# Mutating a nanobody against a DUF3307 protein from Synechococcus elongatus

The surface this nanobody covers brings together the target's N-terminal stretch, a short loop between helices, and a leucine-rich helical patch that runs to the C-terminus. The target is a DUF3307 domain-containing protein from Synechococcus elongatus.

Target sequence: MATRDKSDVIAQGGTLLFLLIAGHFLGDFGLQSDTMAREKSRHSTTPLQKSVPWYWWLSAHTLIHGGIVTLLTGSGLLGMIEVGIHAIADWLKCENRTTLLQDQILHLLTKLGFWLWLLQTM

Starting nanobody: DVQLVESGGGLVQAGGSLRLSCAASGFTFGDYTMYWGRQAPGKGREWVSGITYTGYLIAYASSVKGRFTISRDNAKNTLYLQMNNLKPEDTALYYCARGPGNDGLDYDEYWGQGTQVTVSS

Computed backbone of the complex, before any changes:
Amino acid sequence: MATRDKSDVIAQGGTLLFLLIAGHFLGDFGLQSDTMAREKSRHSTTPLQKSVPWYWWLSAHTLIHGGIVTLLTGSGLLGMIEVGIHAIADWLKCENRTTLLQDQILHLLTKLGFWLWLLQTM
Amino acid sequence: DVQLVESGGGLVQAGGSLRLSCAASGFTFGDYTMYWGRQAPGKGREWVSGITYTGYLIAYASSVKGRFTISRDNAKNTLYLQMNNLKPEDTALYYCARGPGNDGLDYDEYWGQGTQVTVSS
Repeated sequence: MATRDKSDVIAQGGTLLFLLIAGHFLGDFGLQSDTMAREKSRHSTTPLQKSVPWYWWLSAHTLIHGGIVTLLTGSGLLGMIEVGIHAIADWLKCENRTTLLQDQILHLLTKLGFWLWLLQTM
Repeated sequence: DVQLVESGGGLVQAGGSLRLSCAASGFTFGDYTMYWGRQAPGKGREWVSGITYTGYLIAYASSVKGRFTISRDNAKNTLYLQMNNLKPEDTALYYCARGPGNDGLDYDEYWGQGTQVTVSS
């Protein structure tokens, strides 16, 4: 293995970080209908729950986010990690344990974490 | 068998430019992070630059930033290093190396035999 002092590494990856952030807003706002936002909560009591329970709606939403991360990074592993983290974060939001701001900060920190991880594995 | 074959080295005067190529075979080139490294006489191996499999994330050693440009052509299975404003300190054996795969499961590292770059003052 080539020896690398990471304090001397200058990375060029701002476009990827921008796309990861934009992809988050695409998934959370652009691709999340009012129906999906309502029905992904286990607390939904609409008649639609008899046909399509909340965990299907949550799974669909989180898989969309995982797909975006996989497409942008090329890593299926990071995509699966995104599915898991997004599911936990959205569940906490649906339980009223986080505010909108807290939820969005967690999601954005996740994207920064993916970006930093890719930098680290260089 | 993984094979990495470097070319494009030579003798050049300080301030000059060279473009190194690394032809890859024996693996799916587009699935792997790639590196350039170098070894100067009397020194250990030094990491020079890396590029992820999509090319969206690129990194350089501070000693070469602004002068060297790494790139890849996944259709041709080829890694490049454009070296501009060369200095005598850049004199070294330059080699390409295959880094980790995009699924996080293959960390086996392979490198080529290298191509000599000599920069005269």

Every structure and outcome here is computed, with no laboratory measurement behind it. Numbering is sequential along each chain and follows no antibody scheme.

At the start, the binder's CDR2 places L57 against target G13, L118, L119 and M122, while binder Y35 in CDR1 hydrogen-bonds to the backbone of target T121. Each variant is built on, and compared with, the best design so far, called the working design.

## L57V, I58T and N102D

If the binder undergoes these mutations, the complex is predicted to form less readily. No reliable pose emerges. Valine may be too short to fill binder L57's hydrophobic site, but the accompanying mutations could also contribute.

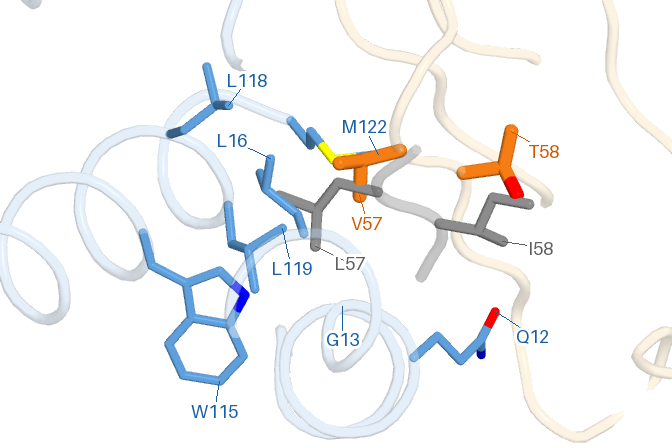
L57V and I58T near target Q12, L118 and M122, with old side chains gray, new ones orange and target residues blue. Here and below, any dashes link polar atoms that lie close in one sampled model; only those that persist from model to model count as bonds in the text.

## A59S, D103S and Y107F

Of the working design and this variant, the better predicted binder is the working design. Binder A59 rests on target V9, whereas binder D103 and Y107 only graze the target. A polar serine may suit that valine poorly, though the variant's placement is too uncertain to tell.

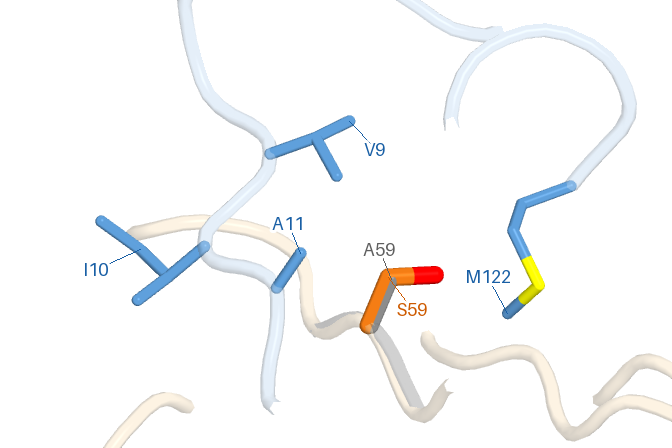
A59S near target V9 and A11, overlaid on the earlier pose.

## Y56G, L57F and E109Y

Computed against the working design, this trio is about flat for binding. Binder F57 keeps the leucine's partners and adds target V9, Q12 and L16. Binder G56 forms a backbone hydrogen bond with target T73, and binder Y109 meets target M1. However, binder Y53 loses its hold on target T73 and G74, perhaps cancelling the gains. The starting design stays.

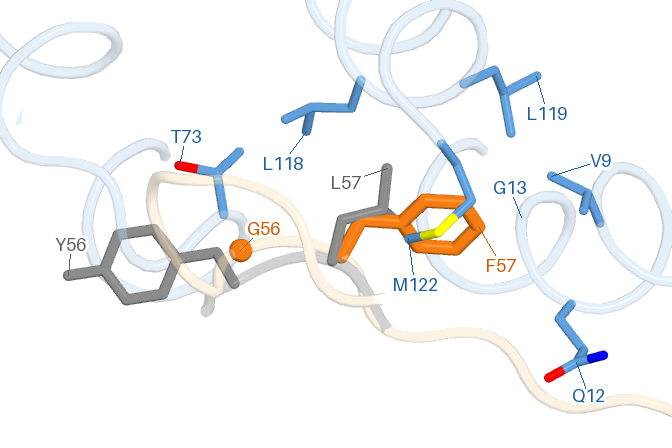
L57F and Y56G near target V9, T73 and L118, with the old binder overlaid on the new pose.

## Y56L, I58T and N102S

This variant shows far better predicted binding. Binder I58 and N102 only skim the target, whereas T58 makes a backbone-to-backbone hydrogen bond with target Q12, and binder S102 lies against target S75, bonding to it through its own backbone. Binder L56 keeps the contact with target L16, while binder Y53 trades target T73 for L118.

Because the new bonds use the binder's main chain, the side chains may help by letting it settle closer. This variant alone cannot apportion the credit, and all three mutations enter the working design.

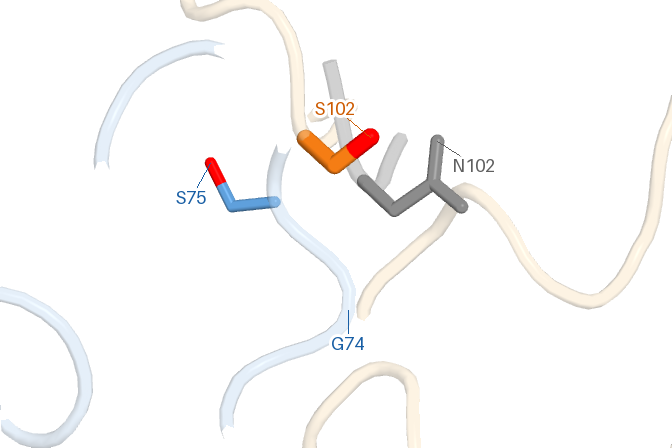
N102S beside target G74 and S75.

## G50I, G104Y and E109I

Here G50I, G104Y and E109I are examined together, and predicted binding is greatly diminished. Two binder glycines, near target M122 and L77 respectively, become bulky, and isoleucine cannot reproduce binder E109's hydrogen bond to the backbone of target M1. Crowding or the missing bond could be responsible, but there is no dependable structure to check.

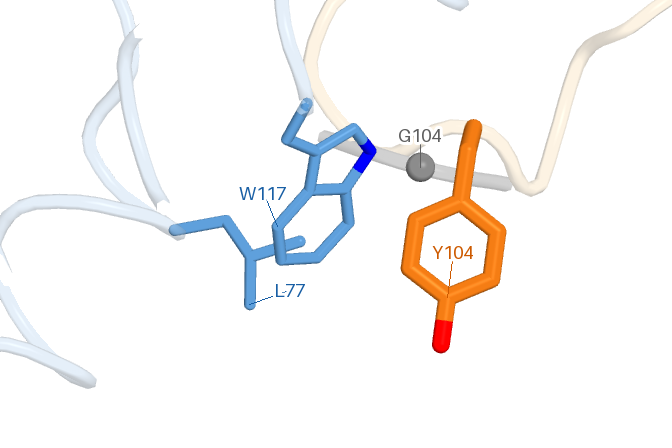
G104Y near target L77 and W117, overlaid on the earlier pose.

## Y35Q, G50S and T58I

With these mutations, the complex is expected to form far less readily. Its geometry is uncertain. The variant removes binder Y35, which touches target M1 and M122 and bonds to T121, and reverses the mutation at binder position 58, which pairs with target Q12. Either loss could matter, as could the added serine.

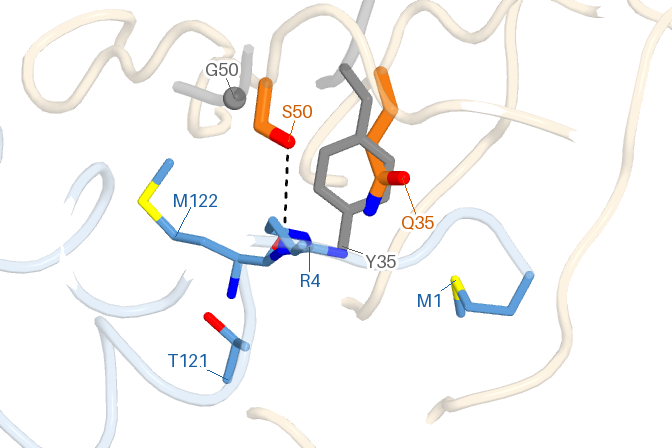
Y35Q and G50S near target M1, T121 and M122.

## L56Y

Between the working design and the L56Y variant, neither is clearly the better predicted binder. The restored tyrosine touches target L16, as leucine does, and also reaches L19 without evident benefit. This reversion suggests that the earlier gain comes from I58T, N102S or both. The working design keeps L56.

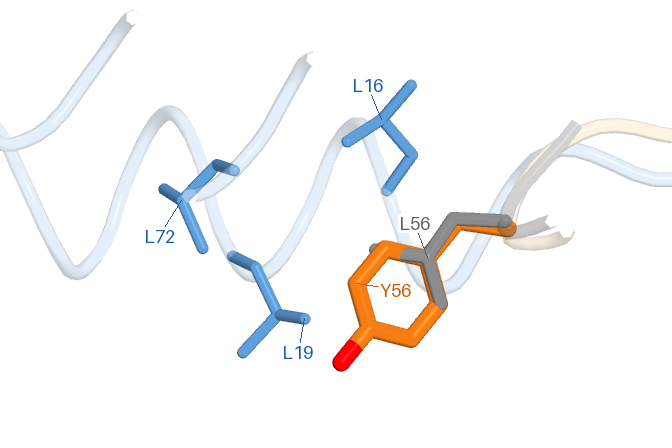
L56Y beside target L16, L19 and L72.

## G50A, L57K and D103N

The computed outcome of these mutations is strongly negative for binding. Binder L57 sits among target W115, L118, L119 and M122, where burying a charged lysine would probably be costly. That remains an inference, since the mutations come together and yield no trustworthy pose.

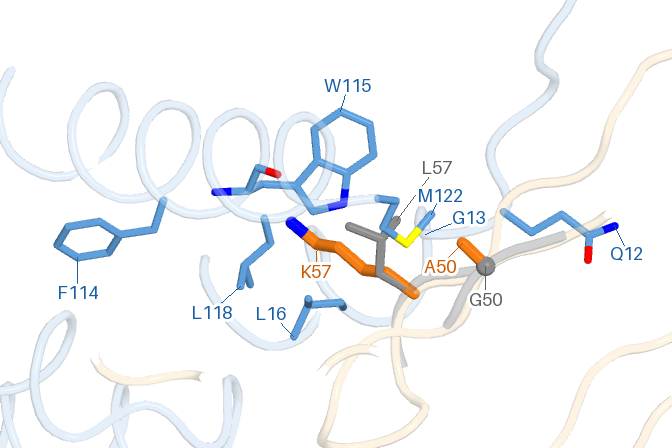
L57K and G50A near target W115, L118 and M122, overlaid on the earlier pose.

## G104P

The G104P variant shows poorer predicted binding. Proline presses on target L77, which glycine hardly reaches, and binder W47 gains target K6. Yet binder S102 loses its hydrogen bond to target S75, and binder Y35 and W47 lose target M1. Proline's constrained backbone may reshape CDR3, gaining a local contact at the expense of others.

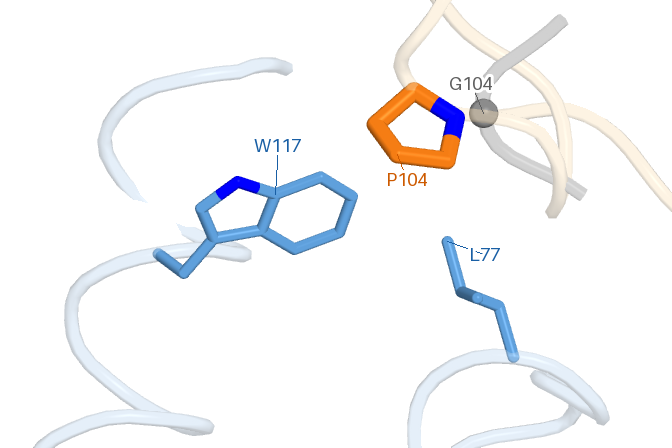
G104P beside target L77 and W117.

## I51V, L57Y and D103G

Here I51V, L57Y and D103G are combined, and modelled binding falls sharply. The variant cannot be placed with confidence. Binder I51 and D103 have little contact to lose, so suspicion falls on position 57. Since phenylalanine is tolerated there in another combination, tyrosine's hydroxyl or the accompanying mutations seem likelier causes than ring size.

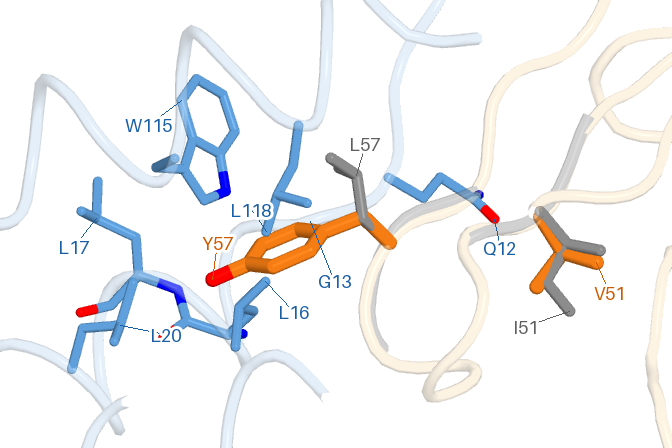
L57Y and I51V near target L16, W115 and L118, overlaid on the earlier pose.

## T33V

If the binder undergoes T33V, the complex is predicted to form far more readily. In CDR1, the threonine touches target M122, whereas valine rests on target T121. Nearby, binder T54 gains a hydrogen bond to the backbone of target L72 and a contact with T73.

Valine has nearly threonine's shape, with a methyl replacing the hydroxyl. It plausibly suits this largely nonpolar spot better and lets CDR2 seat more closely. T33V joins the working design.

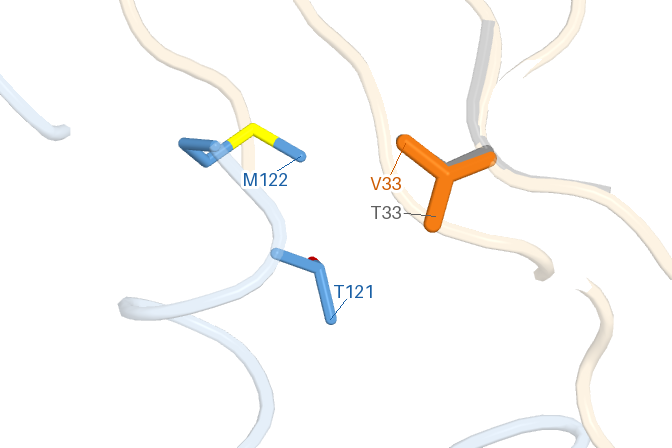
T33V beside target T121 and M122.

## G50I

Of the working design and the G50I variant, the working design is by far the better predicted binder. Binder G50 only brushes target M122, yet replacing it alone leaves no convincing pose. The likely reading is that glycine leaves room for the target's C-terminus, so even a residue with little contact can matter.

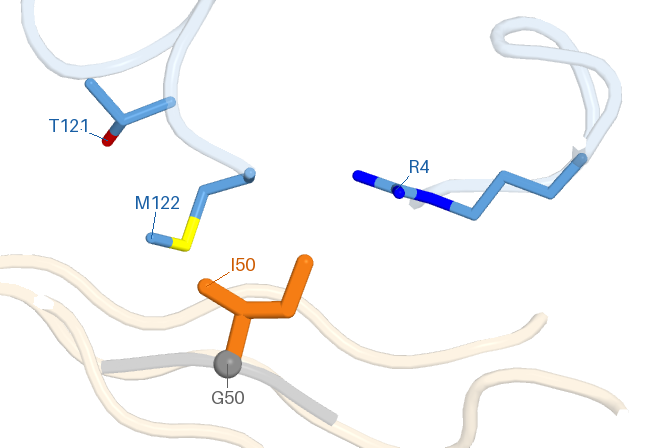
G50I near target R4, T121 and M122, overlaid on the earlier pose.

## V33Y

Computed against the working design, V33Y is strongly negative for binding. Binder V33 fits against target T121, and the much larger tyrosine probably overfills that space, although no reliable structure confirms a clash.

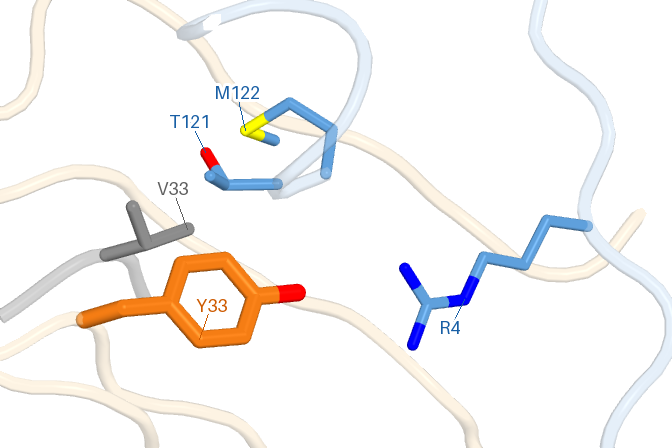
V33Y near target R4, T121 and M122.

## Y35V, L56I and S102N

This variant shows much poorer predicted binding. Binder V35 still touches target M1 but loses M122 and the hydrogen bond to T121. Binder I56 retains target L16, and binder N102 adds a bond to the backbone of target G74.

Elsewhere, binder V33 and T52 pick up target M122, but CDR2 loses contacts with target L118 and its bond to L72. Losing the tyrosine's reach is a plausible cause, though it is not isolated.

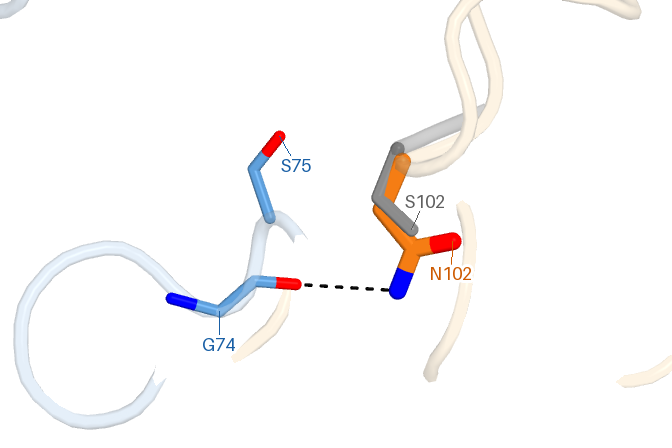
S102N beside target G74 and S75.

## L57Q

Here L57Q is examined alone, and it greatly weakens predicted binding. Glutamine hydrogen-bonds to target W115 and the backbone of Q12 and G13, but gives up leucine's contact with target L118. Other contacts shift both ways, with binder A59 leaving target A11 and binder V33 gaining target M122, for example. The new bonds apparently fail to repay the cost of taking an amide out of water and into a hydrophobic site.

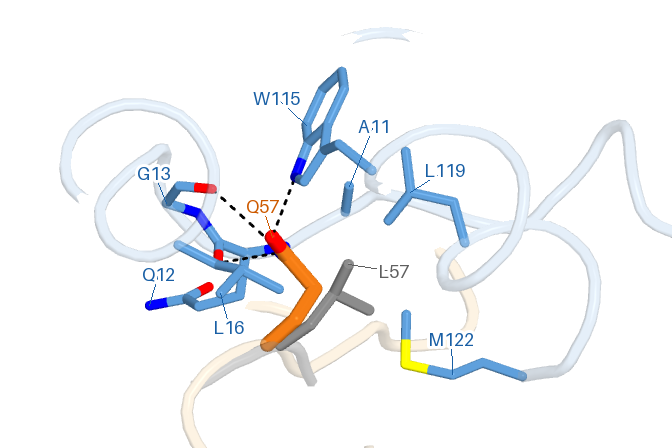
L57Q among target Q12, G13, W115 and L119.

## L56T

With L56T, the complex is expected to form less readily. Threonine still touches target L16, but binder L57 no longer does, and binder T54 lets go of target L72 and T73. As leucine and tyrosine both serve at binder position 56, a larger nonpolar surface there may support the surrounding loop.

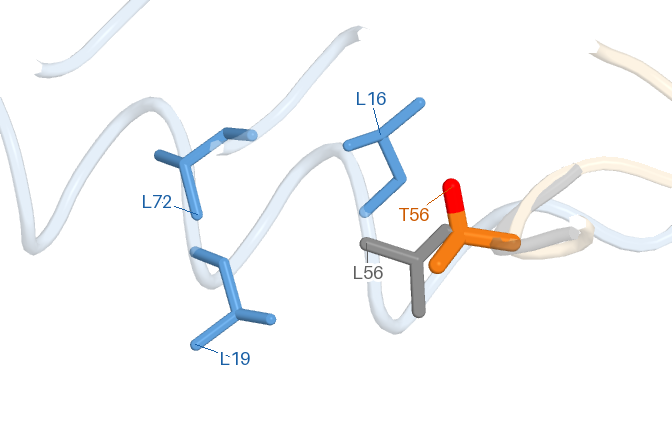
L56T beside target L16, L19 and L72.

## G50R, L56N and G104S

Between this variant and the working design, the predictions strongly favor the working design. Arginine adds bulk and charge near target M122, asparagine puts a polar group by target L16, and serine replaces a flexible glycine near target L77. Without a credible pose, contacts cannot separate these effects.

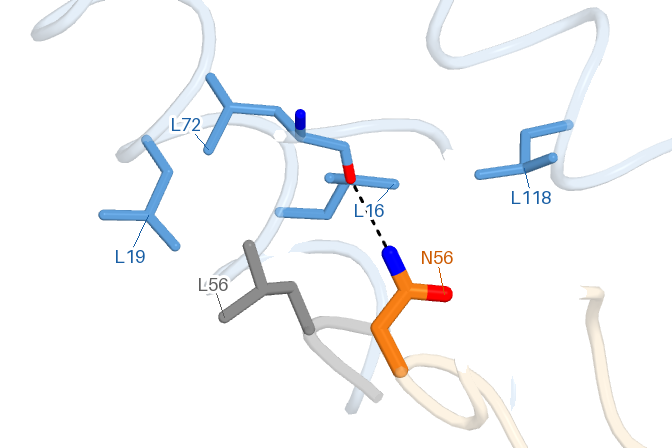
L56N near target L16, L19, L72 and L118.

## The final design

The best design overall carries T33V, Y56L, I58T and N102S. It is predicted to bind far better than the starting nanobody, with a confidently modelled interface.

Final sequence: DVQLVESGGGLVQAGGSLRLSCAASGFTFGDYVMYWGRQAPGKGREWVSGITYTGLLTAYASSVKGRFTISRDNAKNTLYLQMNNLKPEDTALYYCARGPGSDGLDYDEYWGQGTQVTVSS

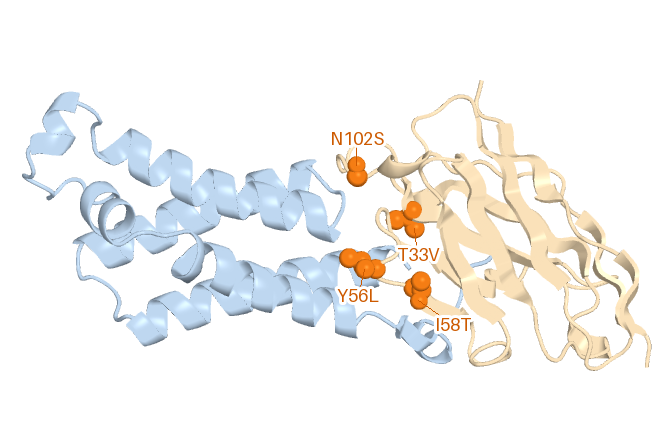
The final complex, with the target pale blue, the binder pale orange and the mutated side chains as orange spheres.

## What this target wants from a binder

The predictions favor a hydrophobic center bordered by backbone hydrogen bonds. At the center, they favor leucine at binder position 57, against target L16, L118, L119 and M122, with leucine or tyrosine at binder position 56. At the target's C-terminus, they favor the binder's compact V33, its long, hydrogen-bonding Y35 and the space left by its G50.

Along the border, binder T58, Y60 and S62 pair with the backbone of target Q12, I10 and D8, while binder S102 holds target S75. The support for binder T58 and S102 is joint, and that for Y35 comes from its contacts and from combined mutations.

The predictions argue against polar side chains at binder position 57, small polar ones at 56, bulk at 33 or 50, and proline at 104. They also favor judging a mutation by the whole interface, since a new contact in one place often comes with a loss in another.